# Nanobody swaps at the HypA surface

The target is the hydrogenase maturation nickel metallochaperone HypA from Anaerolineae.

Target sequence: MQPIKARISQEINVAAVPTITVGTEFTVSLIKPVEGWSRCEGLPVYTVWNFEYELLERPRHQCTNSRCGAMFTLTEGDRCPVCTYPIKEVPRGNNNG

Starting nanobody, the binder, numbered sequentially from its first residue: QVQLQESGGGLVQAGGSLRLSCAASGNTFSINDLGWYRQAPGKEREFVAAILSNGRTYYADSVKGRFTISRDNAKNTVYLQMNSLKPEDTAVYYCASRYDLYWGQGTQVTVSS

Predicted complex (target, then binder):
């Protein structure tokens, strides 16, 4: 999976971890909209709640299973890494951003 | 390190209420962001509610207006007040700081119709 650029929008406080401040840039690899969290890299934690950050770039793919809906960017394959359902491309926004 | 233990689950009739408790241990509870998740048989674990260390709260749409999350920093405890319970609220409820780092064992909530 390719990393997806993101930025912290809510301060994160976890025991034994320095405070992660608003505006900190990092990456997510697996976004789970039903479960409400994402796997991340570039932070001293492995996951973030989906309300704690904003995306700086869009995920390219989404699982077609409505009970999963996971979002990610694959360089190869056509199956969801979570539930093995087929994937679809996520549409681009209207304003070539 | 944070350790979490849920309590307060049980069997309740539809329309009833339950209050779940999550006791946190460790010397940093007052700065930890905590939340509740639930998992019903055959479903993915889903977000229910969160309370941040600054007191801000978040709710899944399916529970807004019925569930209230709160915290008591003096007791190192987070509460989930569940009102107007429905059979579809039946699940194991987990208290968690982050999905992969700190989870409790879960407490069963069963709502009969």
């Amino acid at each position: 999976m390719q990393p997806i650029k993101a930025r912290i929008s809510q301060e994160i406080n976890v025991a034994a971890v320095p405070t992660i401040t608003v505006g900190t840039e990092f990456t997510v690899s697996l976004i789970k909209p039903v479960e409400g969290w994402s796997r991340c890299e570039g932070l001293p934690v492995y996951t973030v709640w989906n309300f704690e950050y904003e995306l700086l770039e869009r995920p390219r793919h989404q699982c077609t299973n409505s009970r999963c809906g996971a979002m990610f960017t694959l360089t190869e394959g056509d199956r969801c890494p979570v539930c093995t359902y087929p994937i679809k491309e996520v549409p681009r926004g209207n304003n070539n951003g | 390190q944070v350790q979490l233990q849920e309590s307060g689950g049980g069997l309740v009739q539809a329309g009833g209420s339950l209050r779940l408790s999550c006791a946190a241990s460790g010397n940093t509870f007052s700065i930890n962001d905590l939340g509740w998740y639930r998992q019903a048989p055959g479903k993915e674990r889903e977000f229910v509610a969160a309370i941040l260390s600054n007191g801000r709260t978040y709710y899944a749409d399916s529970v807004k207006g019925r569930f209230t999350i709160s915290r008591d920093n003096a007791k190192n405890t987070v509460y989930l007040q569940m009102n107007s319970l429905k059979p579809e609220d039946t699940a194991v409820y987990y208290c968690a700081s982050r999905y992969d780092l700190y989870w409790g064992q879960g407490t069963q909530v069963t709502v009969s119709s």

Every structure and every effect described here comes from a structure prediction model; no one has measured binding for any of these designs.

## CDR2 and CDR3 across Gln10, Trp37 and Phe51

The first mutant carries Arg56Pro and Tyr58Leu in CDR2 and Tyr99Trp in CDR3. Its modelled interaction is weaker than that of the starting design, which stays the parent. In that parent, binder Arg56 and Tyr58 both hydrogen-bond to target Gln10, Tyr58 also lies against Phe51, and Tyr99 rests on Trp37. The model does not place the mutant reliably, so its new contacts can't be read. A likely cost is polarity: proline and leucine have no side-chain group that can hydrogen-bond to Gln10.

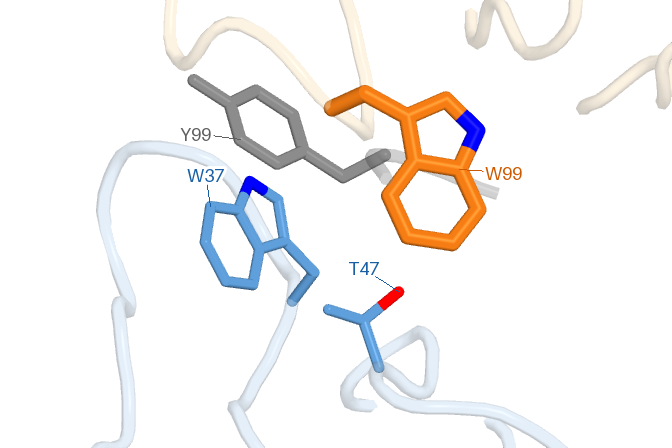
Close-up of Tyr99Trp on the binder, with the old side chain in gray, the new one in orange and target residues Trp37 and Thr47 in blue. Only one of the repeated predictions is pictured each time, with dashes for its possible hydrogen bonds; some don't hold up in repeat predictions, and the text doesn't count them.

The next mutant combines Leu52Lys in CDR2 with Arg98Gly and Tyr99Ile in CDR3. The predicted interaction becomes far stronger, and all three swaps carry forward into a new parent. Leu52 had sat on target Trp49 and Phe51; Lys52 instead forms a salt bridge with target Glu52, and its side chain hydrogen-bonds to the backbone of Glu11. Arg98 had held that salt bridge to Glu52 and touched Val14, whereas Gly98 only grazes Val14. Ile99 trades Trp37 for light contact with Thr47 and Trp49. Nearby, binder Phe47 gains Trp49, Asp33 gains packing against Asn13, and Tyr58 gains packing against Gln10. A positive lysine facing a negative glutamate probably helps, but the three swaps came together and can't be credited separately.

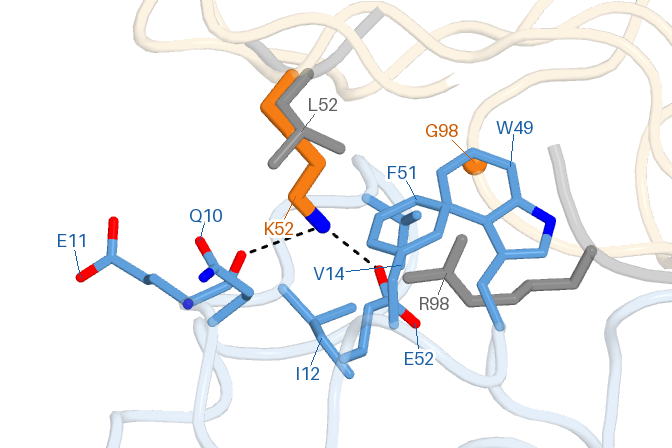
Close-up of Leu52Lys and Arg98Gly on the binder, near target residues Gln10, Glu11, Val14, Trp49, Phe51 and Glu52.

Ser53Thr and Tyr58Asp in CDR2 are then joined by Leu101Asp in CDR3. This mutant is predicted to bind far more weakly, so the parent stands. There, Ser53 hydrogen-bonds to target Asn13, Tyr58 bonds to Gln10 and covers both Gln10 and Phe51, and Leu101 makes only slight contact with Tyr46. No dependable pose emerges for the mutant. Losing the broad aromatic ring at position 58 is a plausible part of the damage, though the other two swaps may share it.

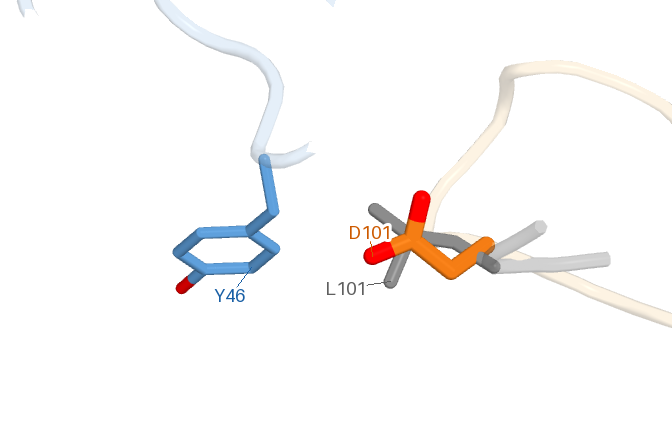
Close-up of Leu101Asp on the binder, laid onto the parent's pose, with target residue Tyr46.

Two neighbors in CDR3 change next, Gly98Phe and Ile99Phe. The modelled interaction gets far weaker, and the parent is kept. Its Gly98 and Ile99 touch the target only lightly, at Val14 and at Thr47 and Trp49 respectively, so there are few contacts to lose. The model is not sure where the mutant sits. Two large rings side by side may simply be too bulky for this stretch of the loop.

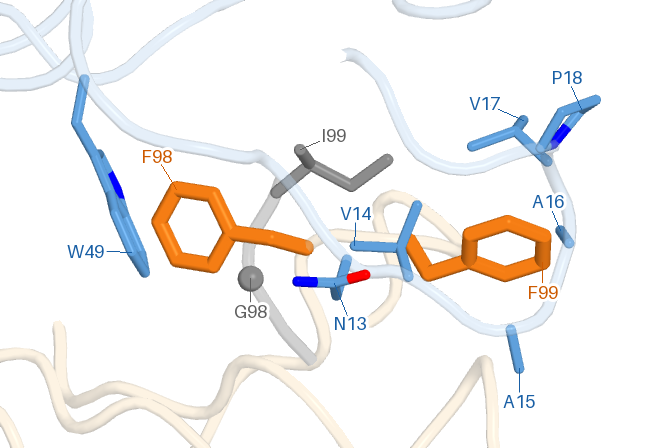
Close-up of Gly98Phe and Ile99Phe on the binder, laid onto the parent's pose, with target residues including Val14, Ala15 and Trp49.

## CDR1 beside Asn13 and Ala15

Asn32Lys in CDR1 comes with Leu101Asp in CDR3. The predicted interaction is stronger, and both swaps carry forward into a new parent. Asn32 had packed against target Ala15 and used its side chain to hydrogen-bond to that residue's backbone. Lys32 gives up the bond but lies along both Asn13 and Ala15. Leu101 had brushed Tyr46; Asp101 brushes Ala15. Elsewhere, the side chain of Ser97 now hydrogen-bonds to the backbone of Ala15, that of Asp100 to the backbone of Tyr46, and Lys52 reaches Phe51. Lysine's longer side chain may explain the wider contact at position 32, but the pair was not separated.

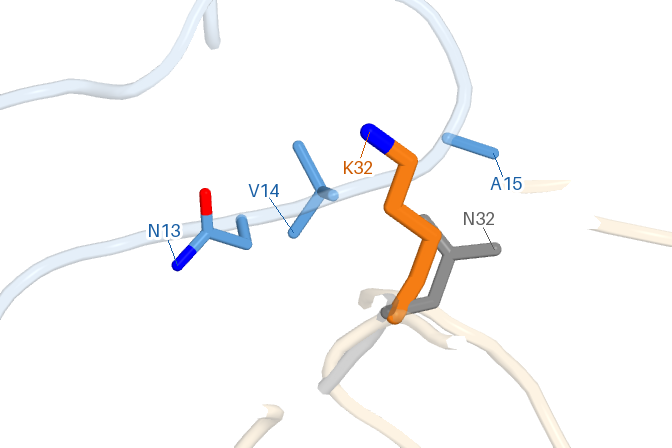
Close-up of Asn32Lys on the binder, with target residues Asn13, Val14 and Ala15.

Another mutant takes Asp33Thr in CDR1, Tyr58Arg in CDR2 and Asp100Trp in CDR3. Its modelled interaction is far weaker, leaving the parent in place. All three positions are busy there. Asp33 hydrogen-bonds to target Asn13 backbone to backbone, and its side chain also bonds to Asn13's backbone. Tyr58 holds Gln10 and Phe51, while Asp100 bonds to Thr47 and, through its side chain, to the backbones of Tyr46 and Thr47. The mutant's own contacts remain uncertain. Removing two acidic side chains that bond to target backbone is a probable cost, even though Asp33 sits near the like-charged target Glu52.

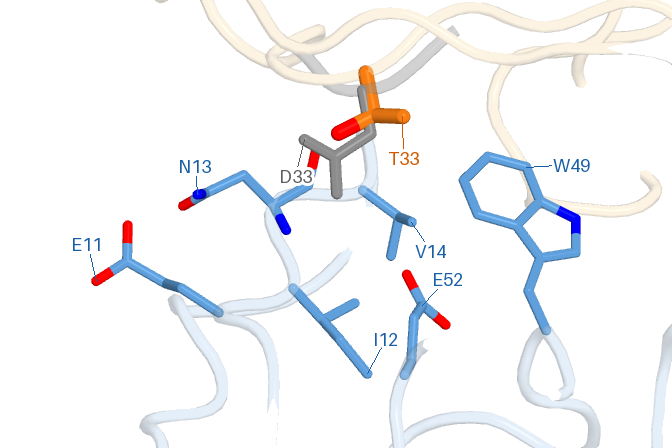
Close-up of Asp33Thr on the binder, laid onto the parent's pose, with target residues including Asn13, Trp49 and Glu52.

## CDR2 facing Glu11, Phe51 and Glu52

Lys52Ala and Tyr58Asn both fall in CDR2. Together they make the predicted interaction far weaker, and the parent holds. Its Lys52 forms the salt bridge with target Glu52, bonds to the backbone of Glu11 and touches Phe51; its Tyr58 bonds to Gln10 and packs against Phe51. The mutant has no trustworthy placement. Alanine is small and uncharged, so it can't supply the salt bridge, which probably accounts for some of the loss.

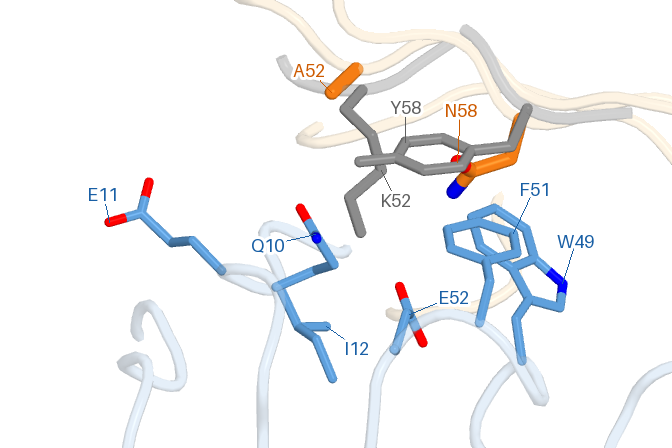
Close-up of Lys52Ala and Tyr58Asn on the binder, laid onto the parent's pose, with target residues including Gln10, Glu11, Phe51 and Glu52.

## CDR3 between Ala15 and Thr47

Ser97Thr and Asp100Trp sit at either end of a short CDR3 stretch. The modelled interaction is weaker, and the parent remains. This time the mutant's contacts are readable. Ser97's bond to the backbone of target Ala15 gives way to a glancing touch of Thr97 on Val14 and Ala15. Trp100 gains Trp37 and keeps a hydrogen bond to Thr47, but the bonds to the backbones of Tyr46 and Thr47 are gone. Ile99 also picks up Val48 and Trp49, and Tyr102 picks up Ala15. The added packing evidently does not make up for the lost polar contacts, at least in the prediction.

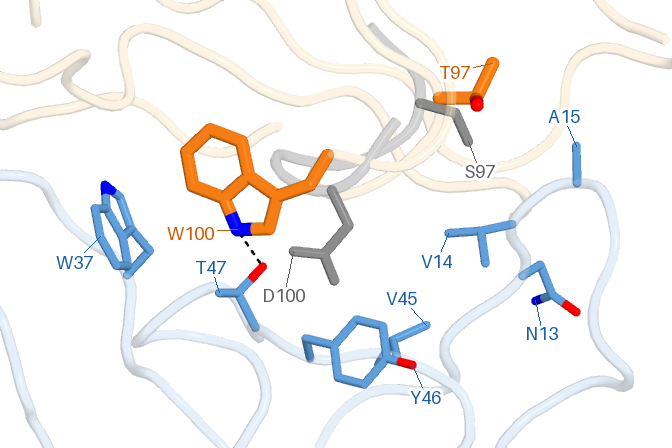
Close-up of Ser97Thr and Asp100Trp on the binder, with target residues including Val14, Ala15, Trp37, Tyr46 and Thr47.

The next mutant has Asp33Leu in CDR1 with Ile99Phe and Asp101Gly in CDR3. It is predicted to interact far more weakly, so nothing carries forward. In the parent, Asp33 bonds to target Asn13, Ile99 packs against Trp37 and Thr47, and Asp101 merely brushes Ala15. The mutant can't be positioned with confidence. Leucine has no polar side-chain group to bond to Asn13's backbone, a likely contributor among three simultaneous swaps.

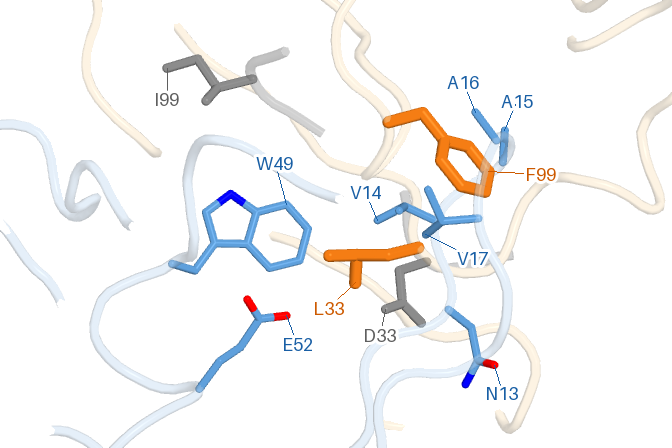
Close-up of Asp33Leu and Ile99Phe on the binder, laid onto the parent's pose, with target residues including Asn13, Val14, Trp49 and Glu52.

Lys32Tyr in CDR1, Tyr58Asp in CDR2 and Ile99Tyr in CDR3 are tried as a set. The predicted interaction turns far weaker, and the parent stays. Tyr32 covers target Val14 and Ala15 but leaves Asn13. Asp58 still rests on Phe51 yet loses the bond to Gln10, although Arg56 now packs there. Tyr99 keeps Thr47 and drops Trp37, and Ser97 loses its bond to the backbone of Ala15. The smaller Asp58 may not reach Gln10, but these losses can't be weighed one by one.

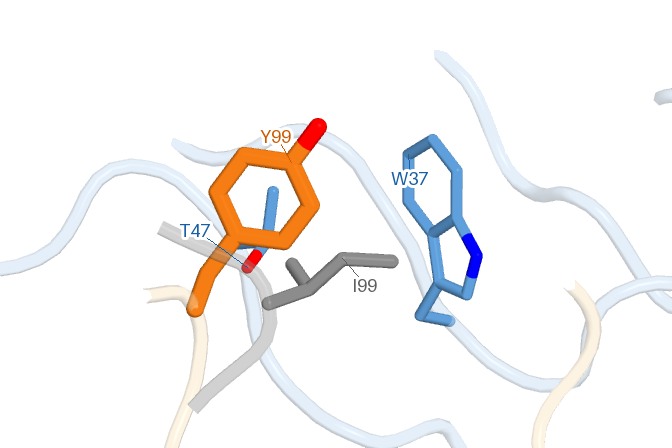
Close-up of Ile99Tyr on the binder, with target residues Trp37 and Thr47.

Ser97Asn and Asp100Tyr return to the two ends of that CDR3 stretch. Here the modelled interaction is far weaker, and the parent is retained. Asn97 skims target Val14 and Ala15 without Ser97's hydrogen bond. Tyr100 packs against Thr47, but all of Asp100's hydrogen bonds to Tyr46 and Thr47 disappear. A large aromatic side chain seems a poor replacement for a small acidic one here, though position 97 changed as well.

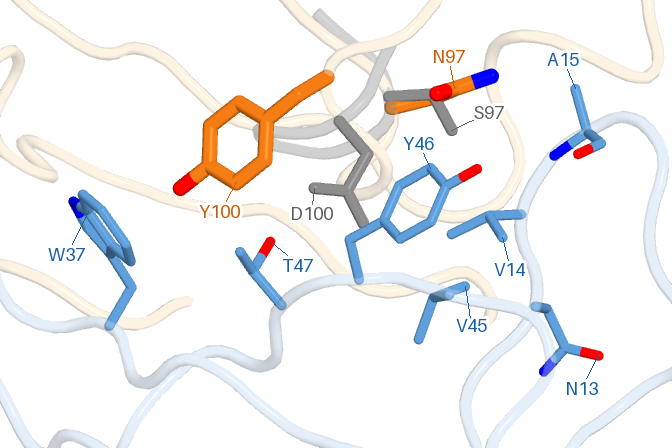
Close-up of Ser97Asn and Asp100Tyr on the binder, with target residues including Val14, Ala15, Tyr46 and Thr47.

## CDR2 and CDR1 around the central strands

Lys52Arg in CDR2 is paired with Ile99Gln in CDR3. The predicted interaction becomes far weaker, and the parent is unchanged. Lys52 there serves target Glu11, Phe51 and Glu52, while Ile99 rests on Trp37 and Thr47. No secure pose is available for the mutant. Arginine keeps the positive charge, so charge loss can't be the explanation; polar glutamine against Trp37 is one plausible problem.

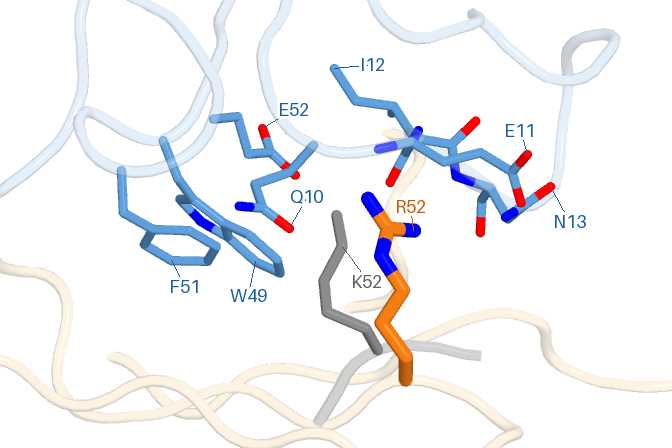
Close-up of Lys52Arg on the binder, laid onto the parent's pose, with target residues including Glu11, Trp49, Phe51 and Glu52.

Lys32Asn restores the starting residue in CDR1, alongside Tyr58Asn in CDR2. The modelled interaction is far weaker, and the parent keeps its place. It would give up Lys32's packing on target Asn13 and Ala15 and Tyr58's hold on Gln10 and Phe51, but the mutant's actual contacts are unclear. Asparagine lacks tyrosine's large ring, which may matter at position 58.

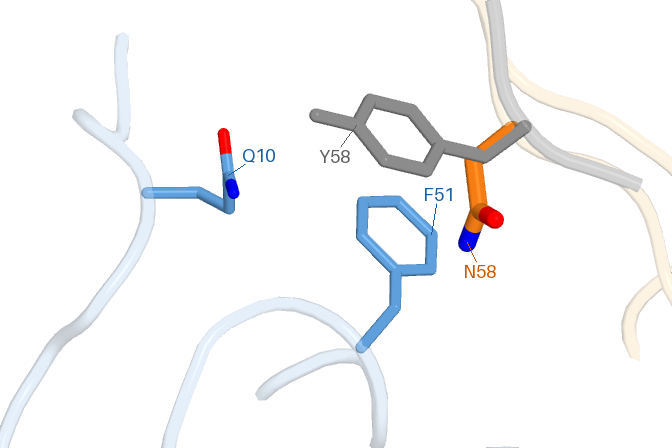
Close-up of Tyr58Asn on the binder, laid onto the parent's pose, with target residues Gln10 and Phe51.

Tyr58Asn appears again, now with Ile99Tyr in CDR3. The result is a far weaker predicted interaction, and the parent survives. Asn58 still packs against target Phe51 but no longer bonds to Gln10. Tyr99 finds no lasting contact in place of Ile99's packing on Trp37 and Thr47, and Lys52 loses Phe51. Tyrosine's greater bulk may suit this spot poorly.

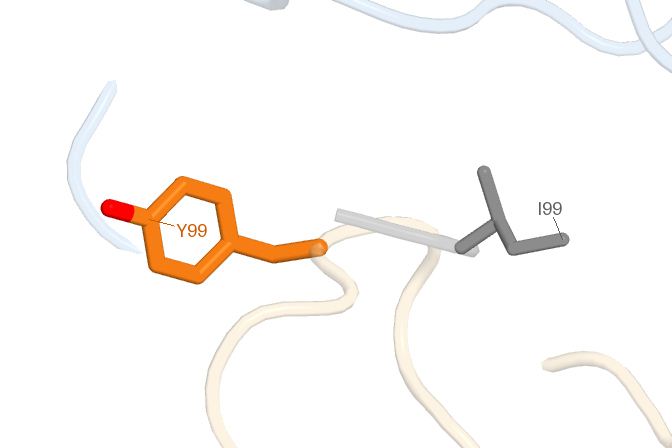
Close-up of Ile99Tyr, with the old binder laid onto the new pose and no target residue close enough to be drawn.

Lys32Leu and Asp33Asn alter neighboring CDR1 positions, with Ile99Met in CDR3. The modelled interaction is again far weaker, so the parent continues. These swaps touch the packing on target Asn13 and Ala15, the bonds to Asn13, and the packing on Trp37 and Thr47. The mutant's pose is too uncertain to show which suffers most. Both CDR1 swaps remove a charge, which may be part of the cost.

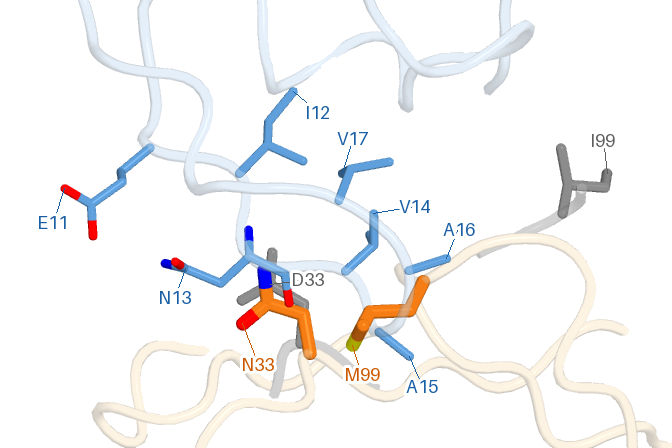
Close-up of Asp33Asn and Ile99Met on the binder, laid onto the parent's pose, with target residues including Asn13, Val14 and Ala15.

Leu34Glu in CDR1 and Tyr58Lys in CDR2 make up the next mutant. It, too, has a far weaker predicted interaction, and the parent stands. Leu34 only skims target Trp49, whereas Tyr58 bonds to Gln10 and packs on Phe51. The new arrangement is not resolved. Lysine brings length and charge but no aromatic ring, a likely drawback at position 58.

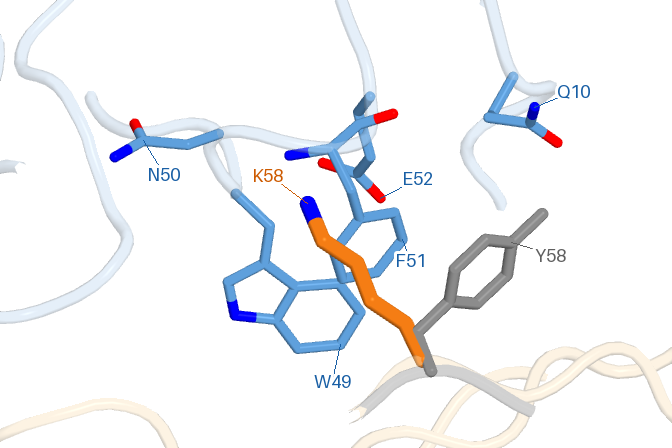
Close-up of Tyr58Lys on the binder, laid onto the parent's pose, with target residues including Gln10, Trp49, Phe51 and Glu52.

The best design overall is therefore the parent that gained Asn32Lys and Leu101Asp on top of Leu52Lys, Arg98Gly and Tyr99Ile. Its predicted interaction is far stronger than the starting design's.

Final nanobody: QVQLQESGGGLVQAGGSLRLSCAASGNTFSIKDLGWYRQAPGKEREFVAAIKSNGRTYYADSVKGRFTISRDNAKNTVYLQMNSLKPEDTAVYYCASGIDDYWGQGTQVTVSS

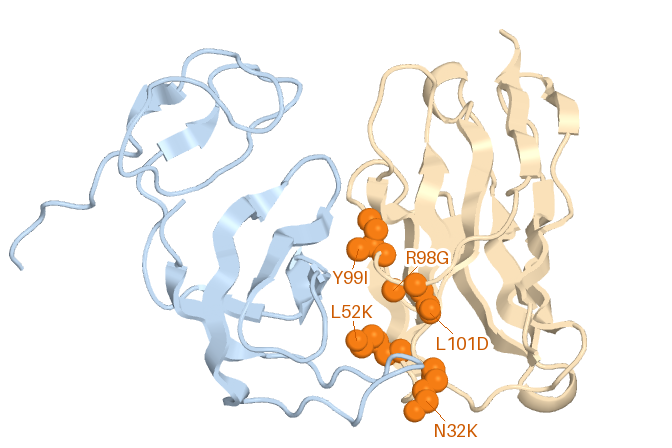
The whole final complex, with the target in pale blue, the binder in pale orange and the side chains that differ from the start as orange spheres.

## What this target wants from a binder

The predictions favor a binder that pairs polar contacts at the target's edges with packing over its Trp37, Trp49 and Phe51. In CDR2, position 52 favors lysine, which reaches target Glu52, Glu11 and Phe51. Alanine and arginine both accompany losses, each with a second swap. Position 58 favors tyrosine, able to bond to Gln10 and cover Phe51; leucine, aspartate, arginine, asparagine and lysine all fare worse, though never tested alone.

In CDR1, aspartate at position 33 looks worth keeping for its bonds to Asn13, despite nearby Glu52. Lysine at position 32 is favored over asparagine, tyrosine and leucine, with the same caution about combined swaps.

In CDR3, a small serine at position 97 and an acidic aspartate at position 100 bond to the target's backbone, and bulkier replacements are best avoided. Position 99 favors isoleucine over larger aromatics, glutamine or methionine. Glycine at 98 and aspartate at 101 belong to the best design, but their own contributions are unresolved.

The framework carries weight too: binder Phe47 packs on Gly36, Trp49 and Phe51, Tyr37 bonds to Trp49, and Glu44 forms a salt bridge with target Lys32. None of these three was varied, so keeping them is the cautious choice.